Interviewer: The target is a TOBE domain-containing protein from an unclassified Zunongwangia: MNTLKGEISAIHSSGSLSMLSILVKGLQLKVIVVETPETASYLRTGKEINLLFKETEVILACGPFSAISIENRIPGTIIKILQGELLSEIKISTLQGEITAVIANTAIEELQLSKNTEVIVMVKSNEIMLSE

The starting nanobody is: DVQLQASGGGSVQAGGSLRLSCVASQNISINDEMGWYRQVPGSQRERVALIQGDYTEYAGSVEGRFTISRDNAKNSIYLQMNNLKPEDSAVYYCRAFLKEFYWGQGTQVTVSS

The two are predicted to dock like this:
């Protein structure tokens, strides 16, 4: 489980959904929750909060790519690859913290990922959970 | 297309100082990550310093000697390099992250013993 610590900087609610902007060391991340300020007291601007997301929900991009709908993009450098049989753990250093991705070995080979490769860490706003 | 122009490289004796500059061709937000990287021939490019908002990060080998700074009014970042060592000799590149990576042209830094 990846964990980043940030501060809620904006809340936009519609129905039972809220889109949060969360500031993490200068980077704005987007998180969607099925809660509102009326239903959850922690949903306040200025609140310190933990952002949690699974290693398996991390997408890595490198090189040129077409337009993509993923809003959360964190630049980083691969510092370690722990190879498994089908999947590998990739440790990525970012200004916001160390992030782990679990990536298929075939994708690692196709993208030629290695230590010191510059990558973009991507995670969907609905795959991030919050914890007080 | 974002263009980054790096300058300020040169030759200096060990213990000397240099200041690198990088100017972007378009407006860069304070929240856009900017940085300096360096490369020695035959090696991979390595991260030297990053800046995003008020946050900075340095490679361990340069911490305490190098300082990254930002002037948003001039769309610029700087790298002040003090107490230079021969192992700091490299081509230095600036990079911006604006939804994707943009790299500047390199500027050579050469430190003589």
């Amino acid at each position: 489980m990846n964990t980043l610590k940030g501060e809620i900087s904006a809340i936009h609610s519609s129905g039972s959904l809220s889109m949060l902007s969360i500031l993490v060391k200068g980077l704005q991340l987007k998180v969607i929750v099925v809660e509102t300020p009326e239903t959850a007291s922690y949903l306040r601007t200025g609140k310190e909060i933990n952002l949690l997301f699974k290693e398996t929900e991390v997408i890595l991009a490198c090189g040129p790519f077409s337009a993509i709908s993923i809003e959360n993009r964190i630049p980083g450098t691969i510092i370690k690859i722990l190879q498994g049989e089908l999947l590998s753990e990739i440790k990525i250093s970012t200004l916001q913290g160390e992030i782990t991705a679990v990536i298929a070995n075939t994708a690692i080979e196709e993208l030629q990922l290695s230590k010191n490769t510059e990558v973009i860490v991507m995670v969907k706003s609905n795959e991030i959970m919050l914890s007080e | 297309d974002v263009q980054l122009q790096a300058s300020g490289g040169g030759s200096v004796q060990a213990g000397g100082s240099l200041r690198l500059s990088c100017v972007a061709s378009q407006n860069i937000s304070i929240n856009d990550e900017m940085g300096w990287y360096r490369q020695v021939p035959g090696s991979q490019r390595e991260r030297v310093a990053l800046i995003q908002g008020d946050y900075t990060e340095y490679a361990g080998s340069v911490e305490g000697r190098f300082t990254i700074s930002r002037d948003n009014a001039k769309n610029s970042i700087y790298l002040q390099m003090n107490n230079l060592k021969p192992e700091d000799s490299a081509v230095y590149y600036c990079r911006a992250f604006l939804k994707e990576f943009y790299w500047g042209q390199g500027t050579q830094v050469t430190v003589s013993s």

Where do they meet?

Designer: Every structure and outcome here is a computed prediction, with nothing measured experimentally. Numbering runs sequentially along each chain, without an antibody scheme.

The site is mostly strands and neighboring loops. In the binder's CDR3, Phe97 and Phe101 cover target Pro75 and Ile120, while Arg95 forms a salt bridge with target Glu118, which also hydrogen-bonds to framework Tyr37. CDR2 meets the target's Lys25 to Leu27, Leu95 and Gln96.

Interviewer: What does K99W do in CDR3?

Designer: It ranks far worse than the start, which remains the incumbent. Binder Lys99 makes a backbone hydrogen bond to target Arg73, but with tryptophan the nanobody cannot be placed reliably. The bulky ring may not fit this part of the loop.

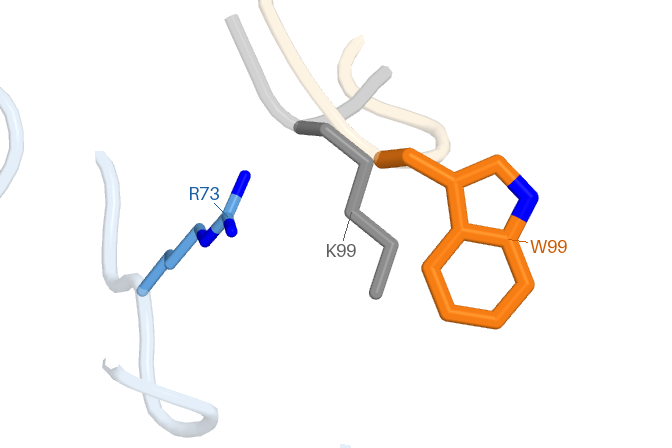
K99W beside target Arg73, with the old side chain gray, the new one orange and target residues blue. Only one of the repeated predictions is pictured each time, with dashes for its possible hydrogen bonds; only those that persist from model to model count as bonds in the text.

Interviewer: And E33Q, in CDR1?

Designer: This variant ranks better and becomes the incumbent. Both side chains rest against target Pro75, so the contacts don't explain the gain. Possibly a neutral amide is easier to bury beside that nonpolar ring than a charge.

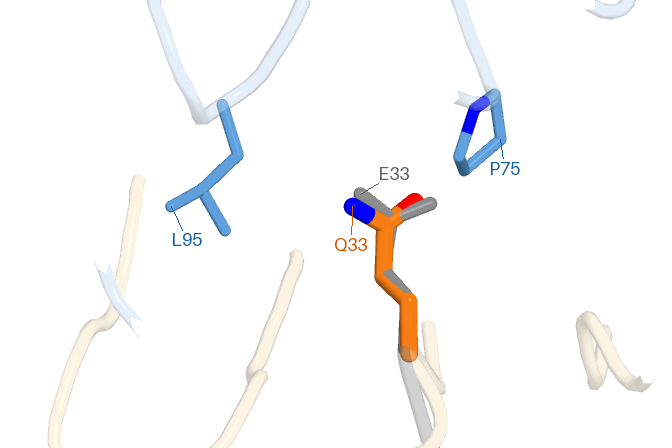
E33Q with target Pro75 and Leu95.

Interviewer: How about Q33L with Q52R and E57S in CDR2?

Designer: Together they rank far worse and are dropped. In the incumbent, Gln33 touches target Pro75, Glu57 grazes target Thr94 and Leu95, and Gln52 lies against target Gly26 and Leu27 while hydrogen-bonding to Gln96. The variant has no dependable placement. A long, charged arginine could disrupt that bond, but no replacement can be blamed individually.

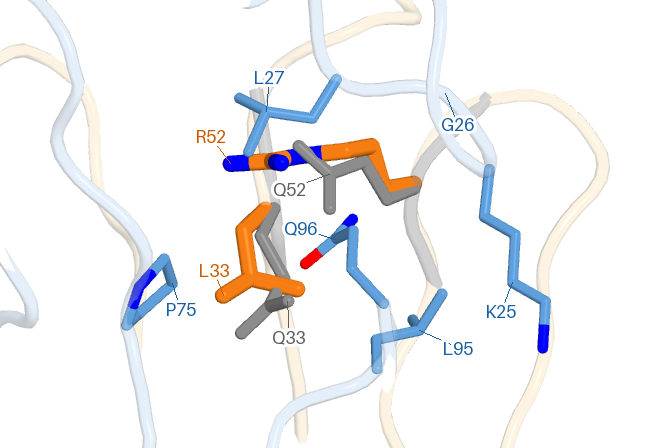
Q52R and Q33L laid onto the earlier design's pose, near target Gly26, Leu27, Pro75 and Gln96.

Interviewer: What about N31L in CDR1, plus R95F and F101V in CDR3?

Designer: That ranks far worse, so the incumbent stays. Binder Asn31 normally meets target Gly26, Arg95 pairs with target Glu118, and Phe101 spans target Pro75 and Glu118 through Ile120. The new arrangement is uncertain. Removing the charge partner and shrinking the aromatic cover are both plausible costs.

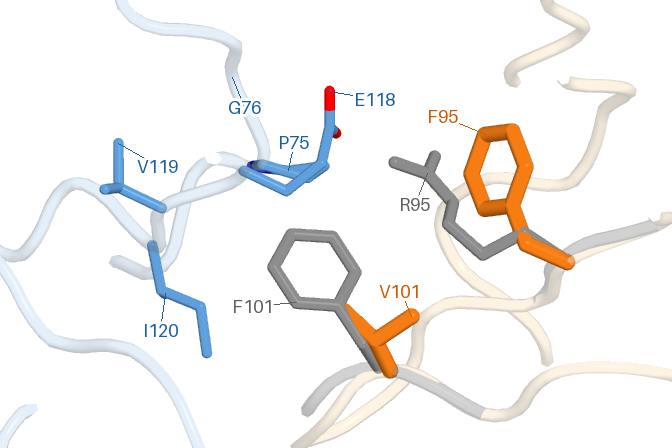
F101V and R95F overlaid on the earlier design's pose, with target Pro75, Glu118 and Ile120.

Interviewer: What happens with E57L?

Designer: It ranks better and is carried forward alongside E33Q. Where glutamate only brushes target Thr94 and Leu95, leucine settles against Leu95. Two hydrophobic side chains can shield each other from water, which probably accounts for the gain.

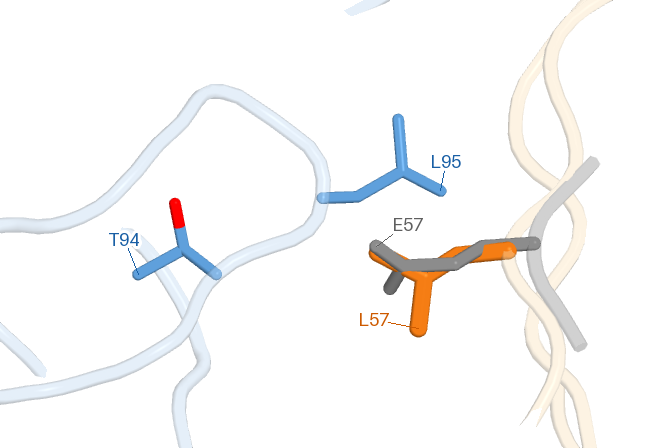
E57L beside target Thr94 and Leu95.

Interviewer: And N31T, Q33L and K99E together?

Designer: The variant ranks far worse, and none is kept. The incumbent's residues contact target Gly26, Pro75 and Arg73, respectively, while the variant yields no trustworthy complex. Glutamate might look like a partner for that arginine, but the existing hydrogen bond involves backbone, and a nearby opposite charge guarantees no salt bridge. The cause remains unresolved.

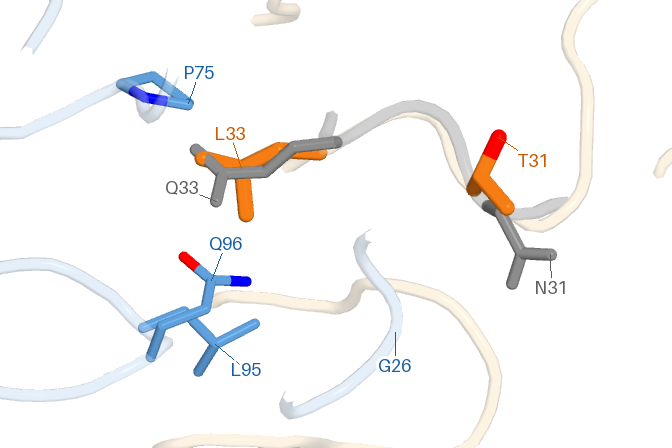
Q33L and N31T with target Gly26, Pro75, Leu95 and Gln96.

Interviewer: How does E100Q fare in CDR3?

Designer: It ranks about the same, so binder Glu100 stays. Either residue leans on target Phe65, suggesting that this contact doesn't depend on charge.

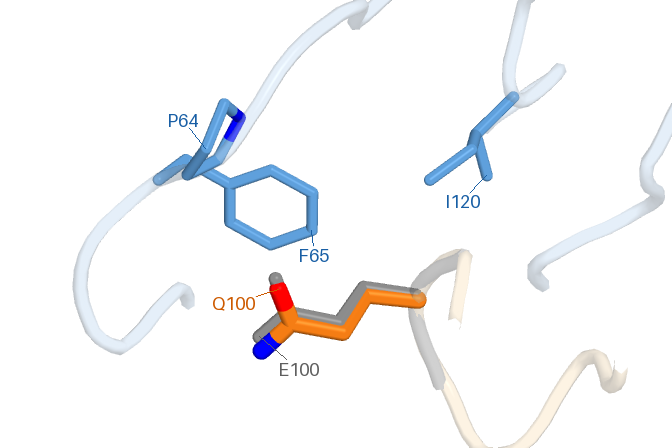
E100Q near target Pro64, Phe65 and Ile120.

Interviewer: And D54E, in CDR2?

Designer: The ranking is essentially unchanged, and the incumbent stands. Neither acid keeps a lasting contact with the target, so the extra length apparently offers little.

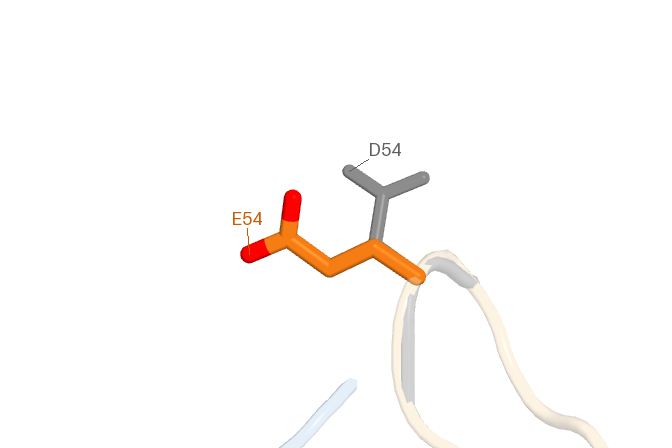
D54E, with no target residue close enough to draw.

Interviewer: What comes of Y55H in CDR2, with K99G and E100Y?

Designer: They rank level with the incumbent and aren't adopted. Binder His55 keeps tyrosine's contact with target Lys25 and adds Leu95. Gly99 loses lysine's packing against target Arg73 but preserves the backbone bond. Tyr100 reaches beyond target Phe65 to Pro64 and Gly63, hydrogen-bonding to the latter's backbone. Gains and losses may cancel, or each may matter little.

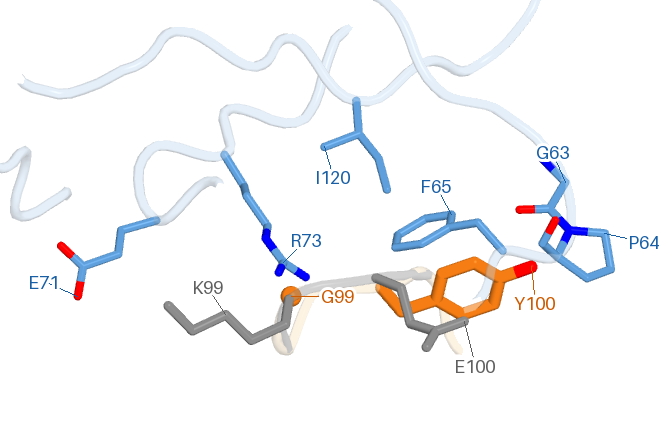
E100Y and K99G with target Gly63, Pro64, Phe65 and Arg73.

Interviewer: Suppose G53A in CDR2 comes with D54E and K99G?

Designer: That ranks better, and all three enter the incumbent. Binder Ala53 lightly touches target Gly26, where glycine has no stable contact, and Glu54 still has no steady partner. Gly99 retains only the backbone bond to target Arg73, while binder Gln33 loses its packing against target Pro75.

These contacts don't explain the improvement. Alanine might stiffen CDR2, or glycine might relax CDR3, but the credit belongs to the combination.

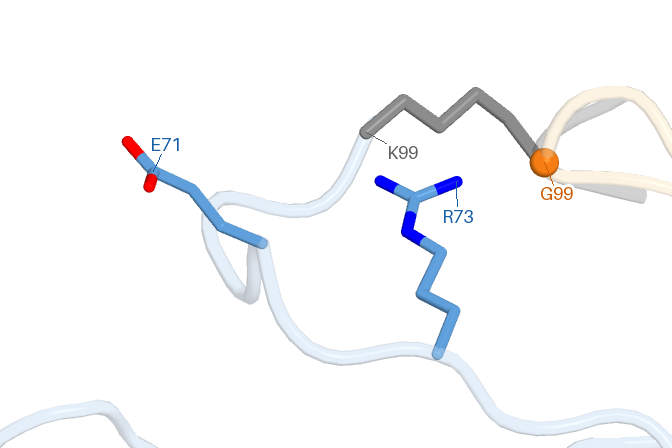
K99G beside target Glu71 and Arg73.

Interviewer: What about E54G, L57E and E100Q?

Designer: This variant ranks worse and is set aside. Binder position 54 still lacks a partner, and Glu57 only skims target Thr94 and Leu95. Framework Arg47 loses a hydrogen bond to the backbone of target Ser93, although Gln100 gains one to the backbone of target Phe65 and Gln33 regains target Pro75. Losing the leucine contact is the likeliest cost, given what E57L does alone.

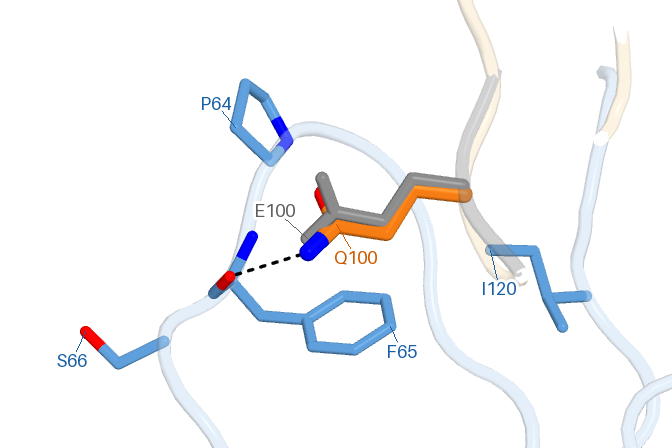
E100Q with target Pro64, Phe65 and Ser66.

Interviewer: How does Y55Q compare?

Designer: It ranks far worse, so binder Tyr55 stays. Glutamine keeps the contact with target Lys25 and adds Leu95. Binder Gln33 also returns to target Pro75, and Arg47 hydrogen-bonds to target Thr77. Added contacts can't account for the drop, so perhaps the missing ring matters.

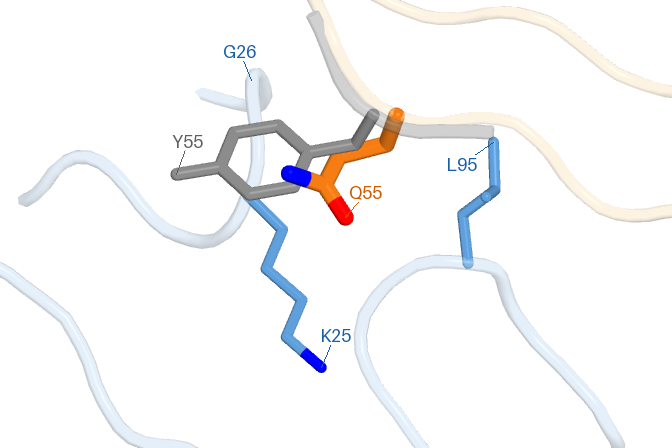
Y55Q near target Lys25, Gly26 and Leu95.

Interviewer: And Y55I?

Designer: Isoleucine also ranks far worse and is discarded. It too touches target Lys25 and adds Leu95, so hydrophobicity alone seems insufficient. A flat ring may fit better along the lysine's carbon chain, consistent with histidine being tolerated, though only in a combination.

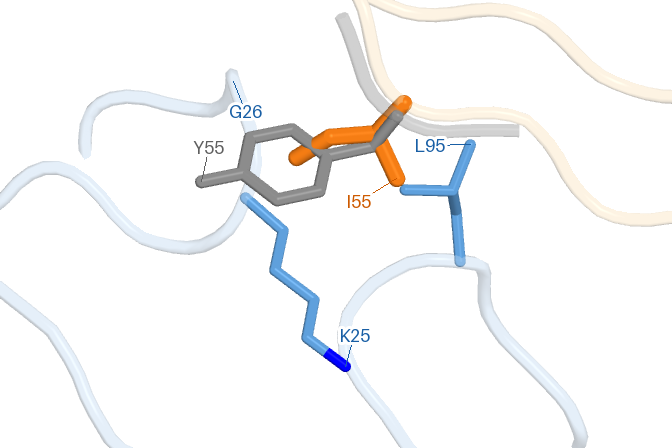
Y55I near target Lys25, Gly26 and Leu95.

Interviewer: What does L98V do in CDR3?

Designer: It ranks about even, leaving binder Leu98 in place. Neither side chain consistently touches the target, which may be why the smaller one is tolerated.

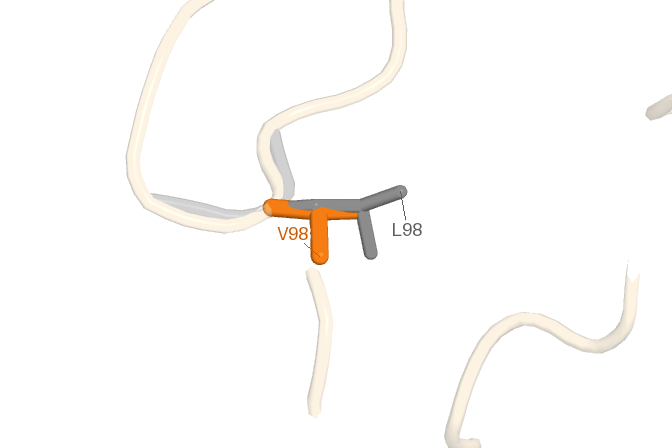
L98V, with no target residue near enough to show.

Interviewer: And Q33F?

Designer: The result ranks far worse, and the incumbent holds. Binder Gln33 sits at the fringe of target Pro75, Leu95 and Gln96, whereas phenylalanine leaves the complex poorly defined. Despite the nonpolar neighbors, there may be too little room for a rigid ring.

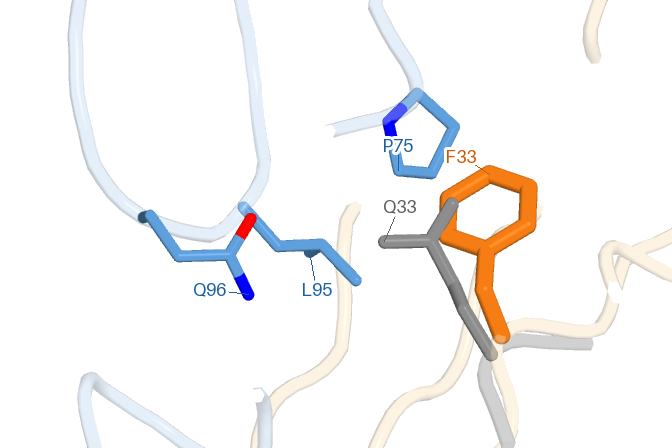
Q33F with target Pro75, Leu95 and Gln96.

Interviewer: Which design is best overall?

Designer: The one carrying E33Q, G53A, D54E, E57L and K99G, which ranks far better than the start and has a confidently predicted interface: DVQLQASGGGSVQAGGSLRLSCVASQNISINDQMGWYRQVPGSQRERVALIQAEYTLYAGSVEGRFTISRDNAKNSIYLQMNNLKPEDSAVYYCRAFLGEFYWGQGTQVTVSS

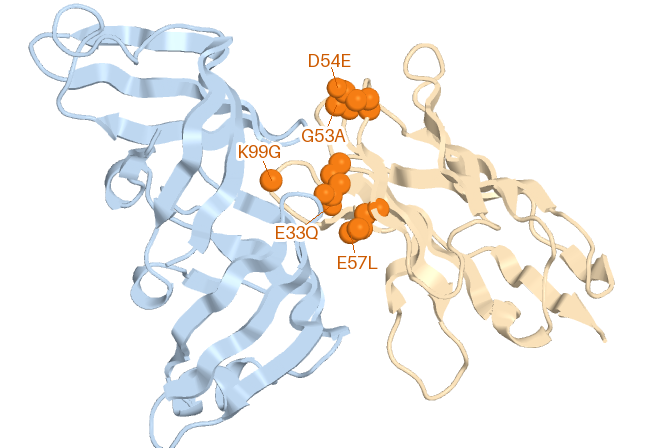
The final complex, with the target pale blue, the binder pale orange and side chains that differ from the start as orange spheres.

Interviewer: So what does this target want from a binder?

Designer: The predictions favor aromatic cover over target Pro75 and Ile120, supplied by Phe97 and Phe101, and polar partners for target Glu118, supplied by Arg95 and Tyr37. Binder Gln52 and Arg47 add hydrogen bonds to target Gln96 and Ser93. Those roles rest on modelled contacts, since none of these residues is replaced alone.

Single replacements favor hydrophobic leucine at binder position 57 against target Leu95, tyrosine's ring at 55 against target Lys25, and neutral glutamine at 33. Glycine at 99 suffices for the backbone bond to target Arg73, while binder positions 54, 98 and 100 tolerate conservative changes.

The predictions disfavor bulky aromatics at binder positions 33 and 99, and trading the ring at 55 for glutamine or isoleucine, even when that adds contacts.